The target was a bacterial copper-sensing transcriptional repressor of the CsoR family.

Target sequence: MRFTKEIDRLKRVEGQARGVIRMMEDERYCVDILQQISAMEAALRATRTRVLAIHAQACVAEAIESGDKEAQRVKFAELAELFGKMGH

Starting minibinder: SITREEVKRRLEEAVEADQETRIRMIEEAGREAAEEGLEEAVALAQTLKQISEASDDPEMREHMLEIVRKL

Co-folded model of the target and the binder:
């Protein structure tokens, strides 16, 4: 399965969200809640970046194998735009 | 500690080097980025390494620079 680790990471985030909901219902100290939210953000960012890396690897391989310089230029330009959108 | 901007600068510098030196510089910058949790920079370094290992074509330099400039 192509996304096994990424699915597992996302399932963990799903569980963390439920935990944060319980912390809010229990009126836990906001700093503790914020720390858990930050952990979720980090996990989502890691998942997003891994999906980007998987796609980039395939994109580079396809561009090189094509041997067509115009096709390569198009694929690398698309990859550059994708990195630009993910860098924030 | 290394910043995202410093990793970007080092990767731009690496792209200008010959293939062997470029791959070594990319690996070093990627390792330092990983130590600082700069995951997007790590993914970029991996991409540049793959391109560099697959091709020594001078025209690839411009493609790699275009990608790095988006970081």
């Amino acid at each position: 399965m192509r996304f096994t680790k990424e699915i597992d990471r996302l399932k963990r985030v799903e569980g963390q969200a439920r935990g944060v909901i319980r912390m809010m219902e229990d009126e836990r100290y906001c700093v503790d809640i914020l720390q858990q939210i930050s952990a979720m953000e980090a996990a989502l960012r890691a998942t997003r970046t891994r999906v980007l890396a998987i796609h980039a690897q395939a994109c580079v391989a396809e561009a090189i194998e094509s041997g067509d310089k115009e096709a390569q230029r198009v694929k690398f330009a698309e990859l550059a735009e994708l990195f630009g959108k993910m860098g924030h | 500690s290394i910043t995202r901007e410093e990793v970007k600068r080092r990767l731009e510098e690496a792209v200008e080097a010959d293939q062997e030196t470029r791959i070594r510089m990319i690996e070093e910058a990627g390792r330092e980025a990983a130590e600082e949790g700069l995951e997007e920079a790590v993914a970029l370094a991996q991409t540049l390494k793959q391109i560099s290992e697959a091709s020594d074509d001078p025209e690839m330099r411009e493609h790699m620079l275009e990608i790095v400039r988006k970081l």

All structures and binding effects described here were predicted by computation, and none were measured.

The first variant, T47V in the binder's third helix, ranked about level with the starting design. Threonine had rested against the target's F83, and the similarly sized valine kept that contact while also reaching A56. Elsewhere, binder Q46 gained a hydrogen bond to target Q57, but binder R4 came near the target's R45, another positive charge. The starting design remained the incumbent, the best design so far.

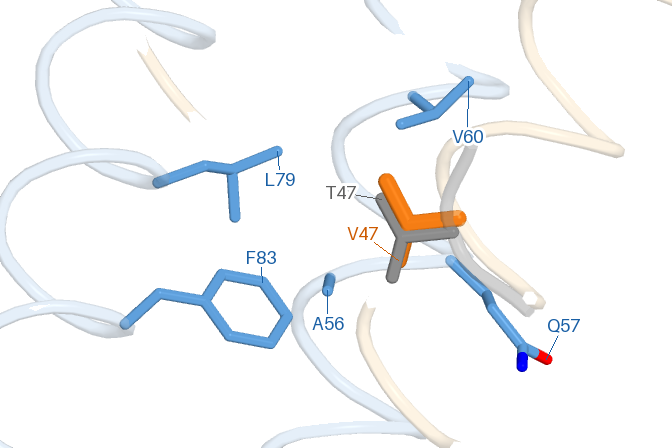
T47V, with the old side chain in gray, the new one in orange, and target residues A56, Q57, V60, L79 and F83 in blue. These views use one predicted model apiece and draw its polar contacts as dashes; the text counts only contacts that most of the models share.

L44F, in the same helix, scored far below the incumbent. Leucine had also leaned on the target's F83, and with phenylalanine the binder could no longer be placed reliably. The larger ring may not have fitted.

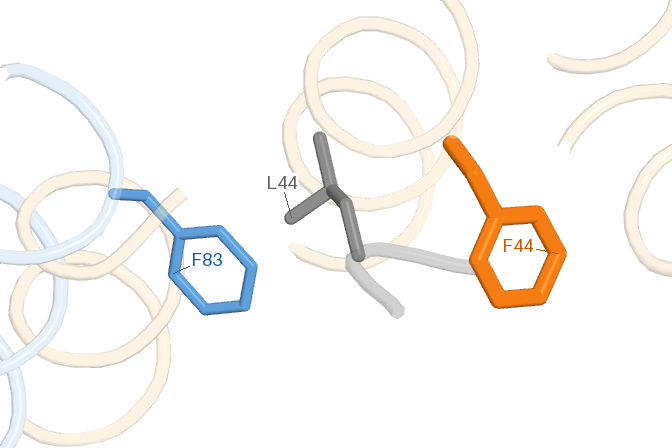
L44F beside target F83, with the variant laid onto the earlier design's pose.

In the fourth helix, I67E ranked far worse. Isoleucine had covered the target's A80 and F83, whereas the glutamate variant yielded no trustworthy complex. Burying a charge against those nonpolar side chains was probably too costly.

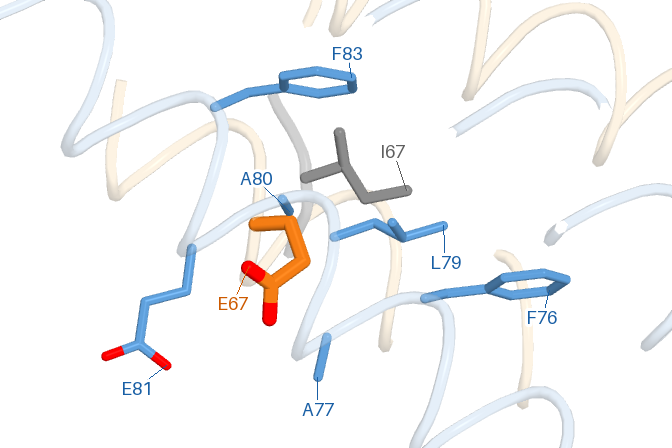
I67E with nearby target residues, including L79, A80, E81 and F83.

I67L ranked better and became the incumbent. Leucine retained the contacts with target A80 and F83 and added L79, although binder R4 no longer lay against target G87. Leucine is the same size as isoleucine but branches farther from the backbone, a shape that apparently suited this patch and is also comfortable in a helix.

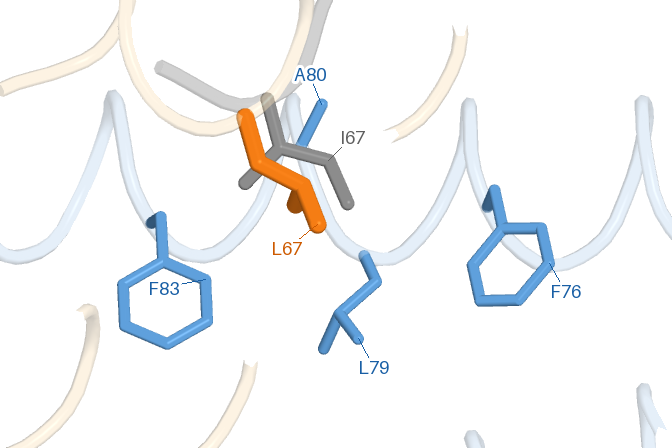
I67L among target residues F76, L79, A80 and F83.

The replacement E39L, in the third helix, scored above the incumbent and was carried forward alongside I67L. Both side chains touched the target's A46 and T49, neither of which offered glutamate a countercharge. Leucine plausibly covered the same surface without the expense of stripping water from an acid. Neighboring binder residue E40 also picked up a contact with target G87.

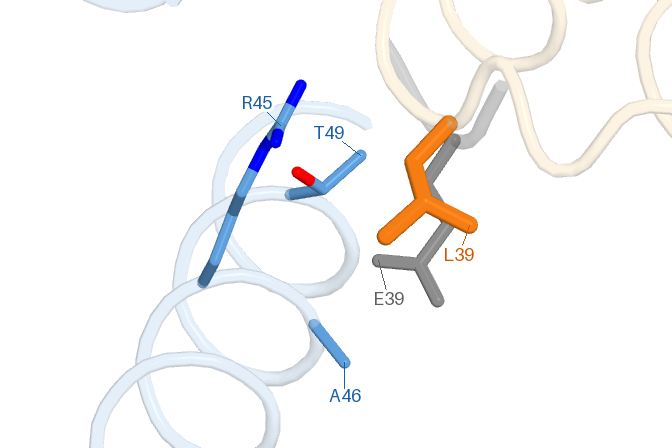
E39L facing target residues R45, A46 and T49.

Q50M+E59M, spanning the third and fourth helices, ranked far worse. M50 still lay against target Q57 and V60 and extended to A61, but it lacked glutamine's hydrogen bond to the Q57 backbone. M59 found no lasting partner, where glutamate had formed salt bridges with target K69 and R73. Binder E40 and T47 also lost touch with target G87 and F83, respectively. The missing polar interactions were a likely cause, though the two replacements could not be judged separately.

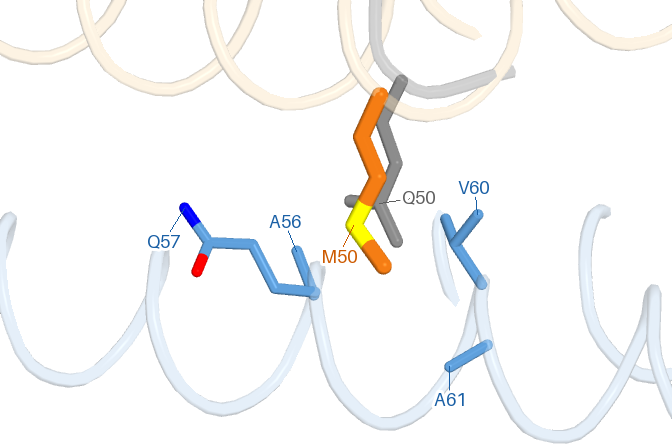
Q50M with target residues A56, Q57, V60 and A61.

Another pair in those helices, I51S+E59D, scored far below the incumbent. Isoleucine had nestled against target V60 and F76, which the small, polar serine only grazed. Aspartate kept the salt bridge to target K69 but not the one to R73, and binder T47 shifted from target F83 to A56. Either the thinner hydrophobic contact or the lost charge pair could have been responsible.

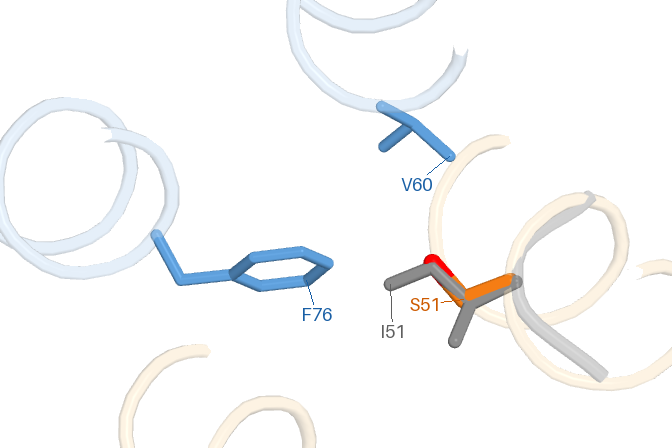
I51S next to target residues V60 and F76.

Back in the third helix, L39I ranked worse. Isoleucine touched target R45 as well as leucine's partners, A46 and T49, while binder E40 lost its contact with target G87. These contacts did not clearly explain the drop, though isoleucine's weaker preference for helices may have contributed.

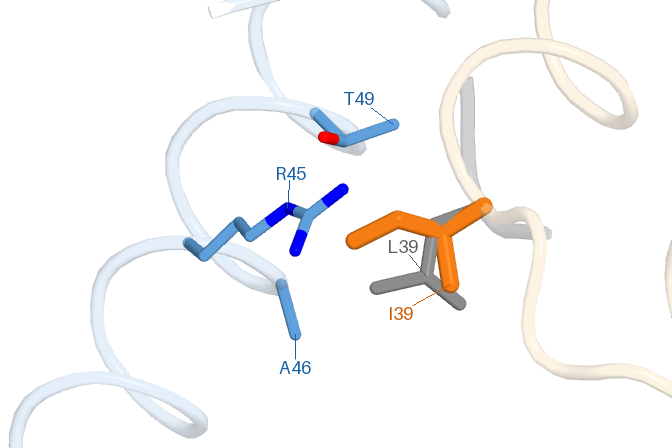
L39I alongside target residues R45, A46 and T49.

On its own, E59D scored about the same as the incumbent and was not adopted. The shorter acid again held the salt bridge to target K69 and gave up R73. That made the R73 bridge look dispensable and pointed to I51S as the damaging half of the earlier pair.

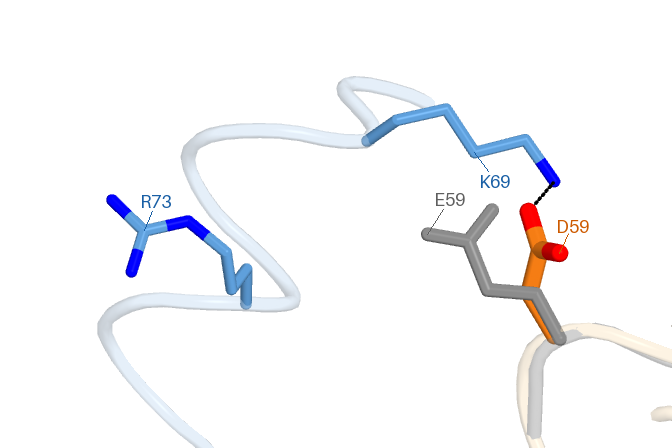
E59D with target residues K69 and R73.

The combination L39I+K70A ranked better, and both replacements entered the incumbent. I39 again reached target R45. In the fourth helix, lysine had stretched across target A80, F83 and G84 and formed a salt bridge with E81, whereas alanine touched only A80. Meanwhile, the backbone of binder G37 gained a hydrogen bond to target R45, and binder E40 traded target G87 for M86.

Because L39I alone had scored below the same incumbent, the improvement could be traced to K70A, despite the contacts it removed. Perhaps the small, helix-friendly alanine let the binder settle more comfortably, while the salt bridge had done little to repay the cost of pinning down a flexible lysine.

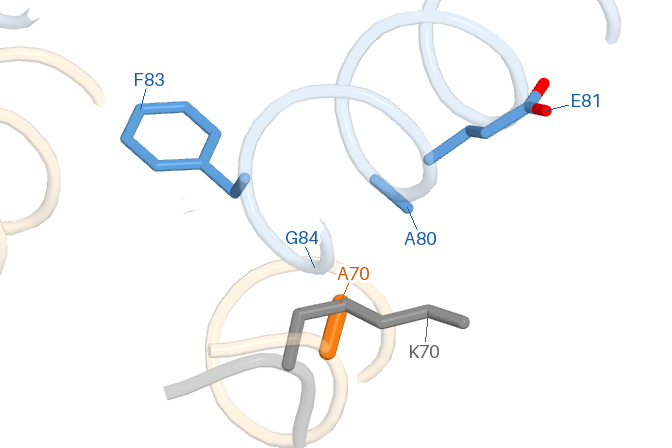
K70A near target residues A80, E81, F83 and G84.

L38F, in the loop before the third helix, ranked roughly even with the incumbent, which stayed in place. Leucine had merely brushed target R45, and phenylalanine made no consistent contact with the target. Binder G37 lost its hydrogen bond to R45 and binder R4 approached that same arginine, with little apparent cost.

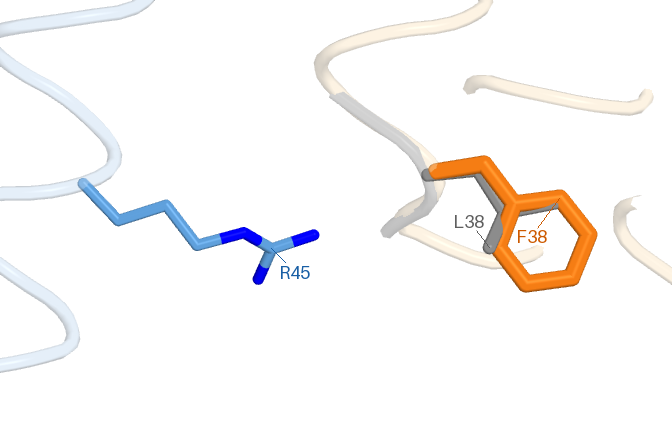
L38F beside target residue R45.

Tried again in this newer background, L44F scored far below the incumbent. This time the complex could be modelled, with phenylalanine meeting target F83 as leucine had. Binder M60 gained a contact with target I64, but binder G37, E40 and E66 lost their respective links to R45, M86 and A80. Such scattered changes suggested that the extra bulk disturbed how the whole binder sat.

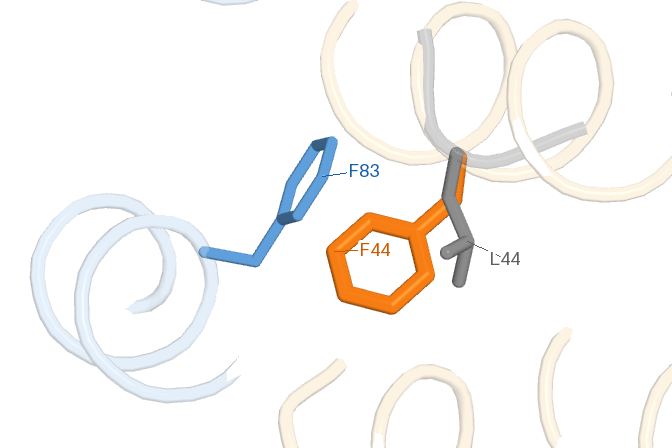
L44F against target residue F83.

G37H+E40S, covering the loop and the start of the third helix, ranked far worse. Histidine lost glycine's backbone hydrogen bond to target R45 and formed nothing durable instead. Serine exchanged glutamate's salt bridges to target R45 and R48, and its contact with M86, for a hydrogen bond to the G87 backbone. Binder I39 also slipped away from R45. Leaving those arginines without their acidic partner seemed the likeliest problem, but neither replacement was tested alone.

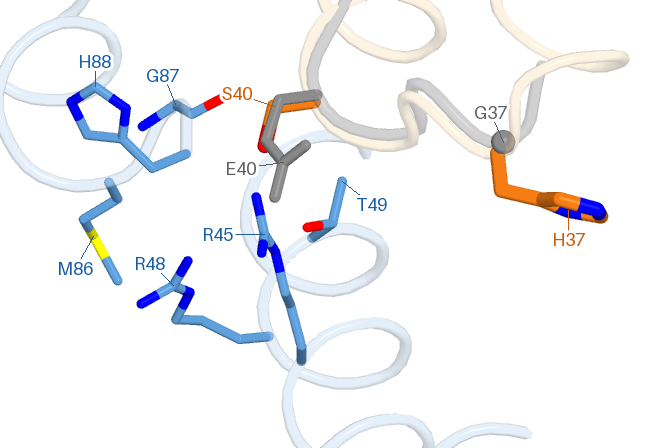
G37H+E40S with target residues including R45, R48, M86 and G87.

Farther along the third helix, I51F scored far below the incumbent. Phenylalanine kept isoleucine's contacts with target V60 and F76 and added I64, while binder L67 gained F76. The contacts alone did not account for the result, but the rigid ring may have crowded a site that isoleucine already filled.

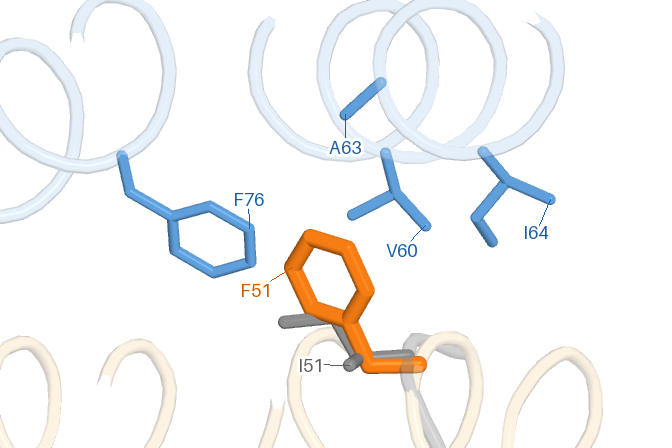
I51F among target residues V60, A63, I64 and F76.

The variant I39L+A70Q ranked worse. Leucine touched the same target residues as isoleucine, while glutamine spread beyond target A80 to F83 and G84, much as lysine had. Binder L67 regained target F83, but the links from binder G37 to R45 and from E40 to M86 disappeared. Since leucine had earlier outranked isoleucine at position 39, the longer side chain at 70 was the more plausible cause, although it was not isolated.

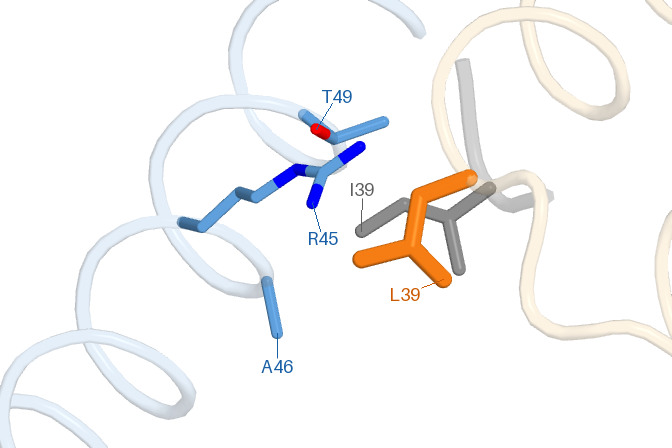
I39L facing target residues R45, A46 and T49.

With I51K, the design ranked far worse. Where isoleucine had sat against target V60 and F76, lysine left the binder with no dependable placement. Its charge was presumably unwelcome on so greasy a surface.

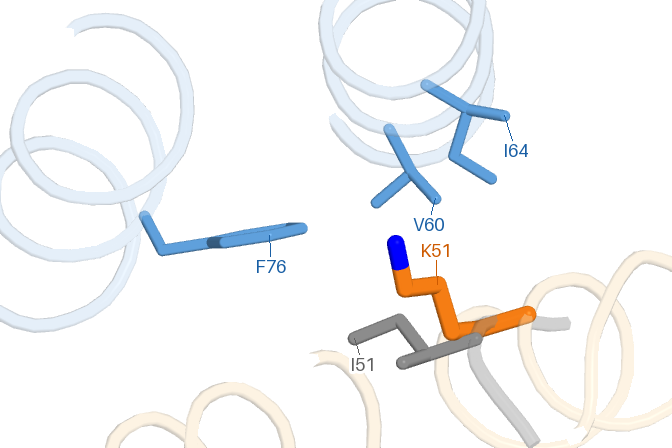
I51K with target residues V60, I64 and F76.

L67Y, in the fourth helix, scored far below the incumbent. Leucine had fitted against target L79 and A80, and no convincing bound arrangement emerged for tyrosine. The ring may have been too large, or its hydroxyl too hard to bury.

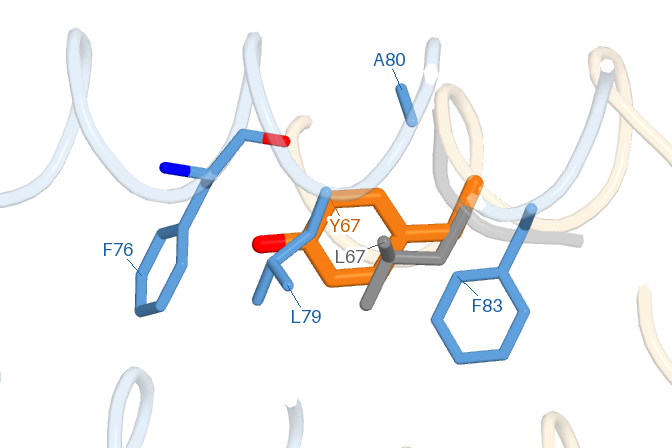
L67Y near target residues F76, L79, A80 and F83.

The replacement I39W ranked far worse. Tryptophan still touched target A46 and T49 but lost isoleucine's contact with R45, and binder G37's hydrogen bond to that arginine went too. The broad ring probably could not tuck in as closely as a medium-sized side chain.

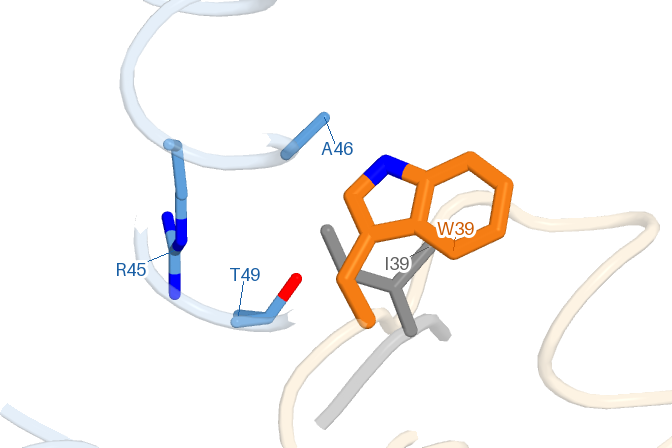
I39W alongside target residues R45, A46 and T49.

The best design overall carried E39I+I67L+K70A relative to the start. It ranked far better than the starting design, and its interface was predicted with confidence.

Final sequence: SITREEVKRRLEEAVEADQETRIRMIEEAGREAAEEGLIEAVALAQTLKQISEASDDPEMREHMLELVRAL

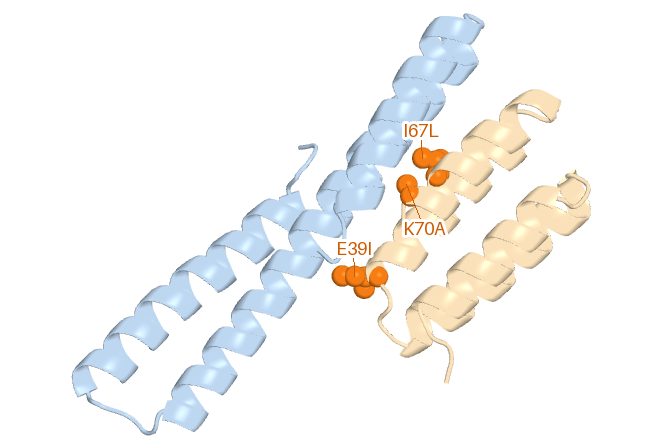
The whole final complex, with the target in pale blue, the binder in pale orange, and the side chains changed by E39I+I67L+K70A as orange spheres.

For this target, the predictions favored a binder with medium-sized aliphatic side chains along its third and fourth helices. Binder L44 met target F83, I51 met V60 and F76, and L67 met L79 and A80, with leucine preferred to isoleucine at 67. Position 39, over target A46 and T49, did better with leucine than with glutamate or isoleucine in direct comparisons, even though the best design carried isoleucine. At position 70, opposite target A80, a small alanine appeared to suit better than a long side chain.

Around that hydrophobic strip, the favored designs kept their polar partners: binder E40 for target R45 and R48, Q50 for the Q57 backbone, and an acid at 59 for K69. The evidence for needing these was less direct, since it came from paired replacements. There was some freedom too, as valine at 47, aspartate at 59 and phenylalanine at 38 each made little difference.

The predictions argued against aromatic rings at binder positions 39, 44, 51 and 67, against lysine or a small polar residue at 51, and against glutamate at 67. Touching more of the target did not reliably improve predicted binding, and matching each patch in size, shape and polarity was the better guide.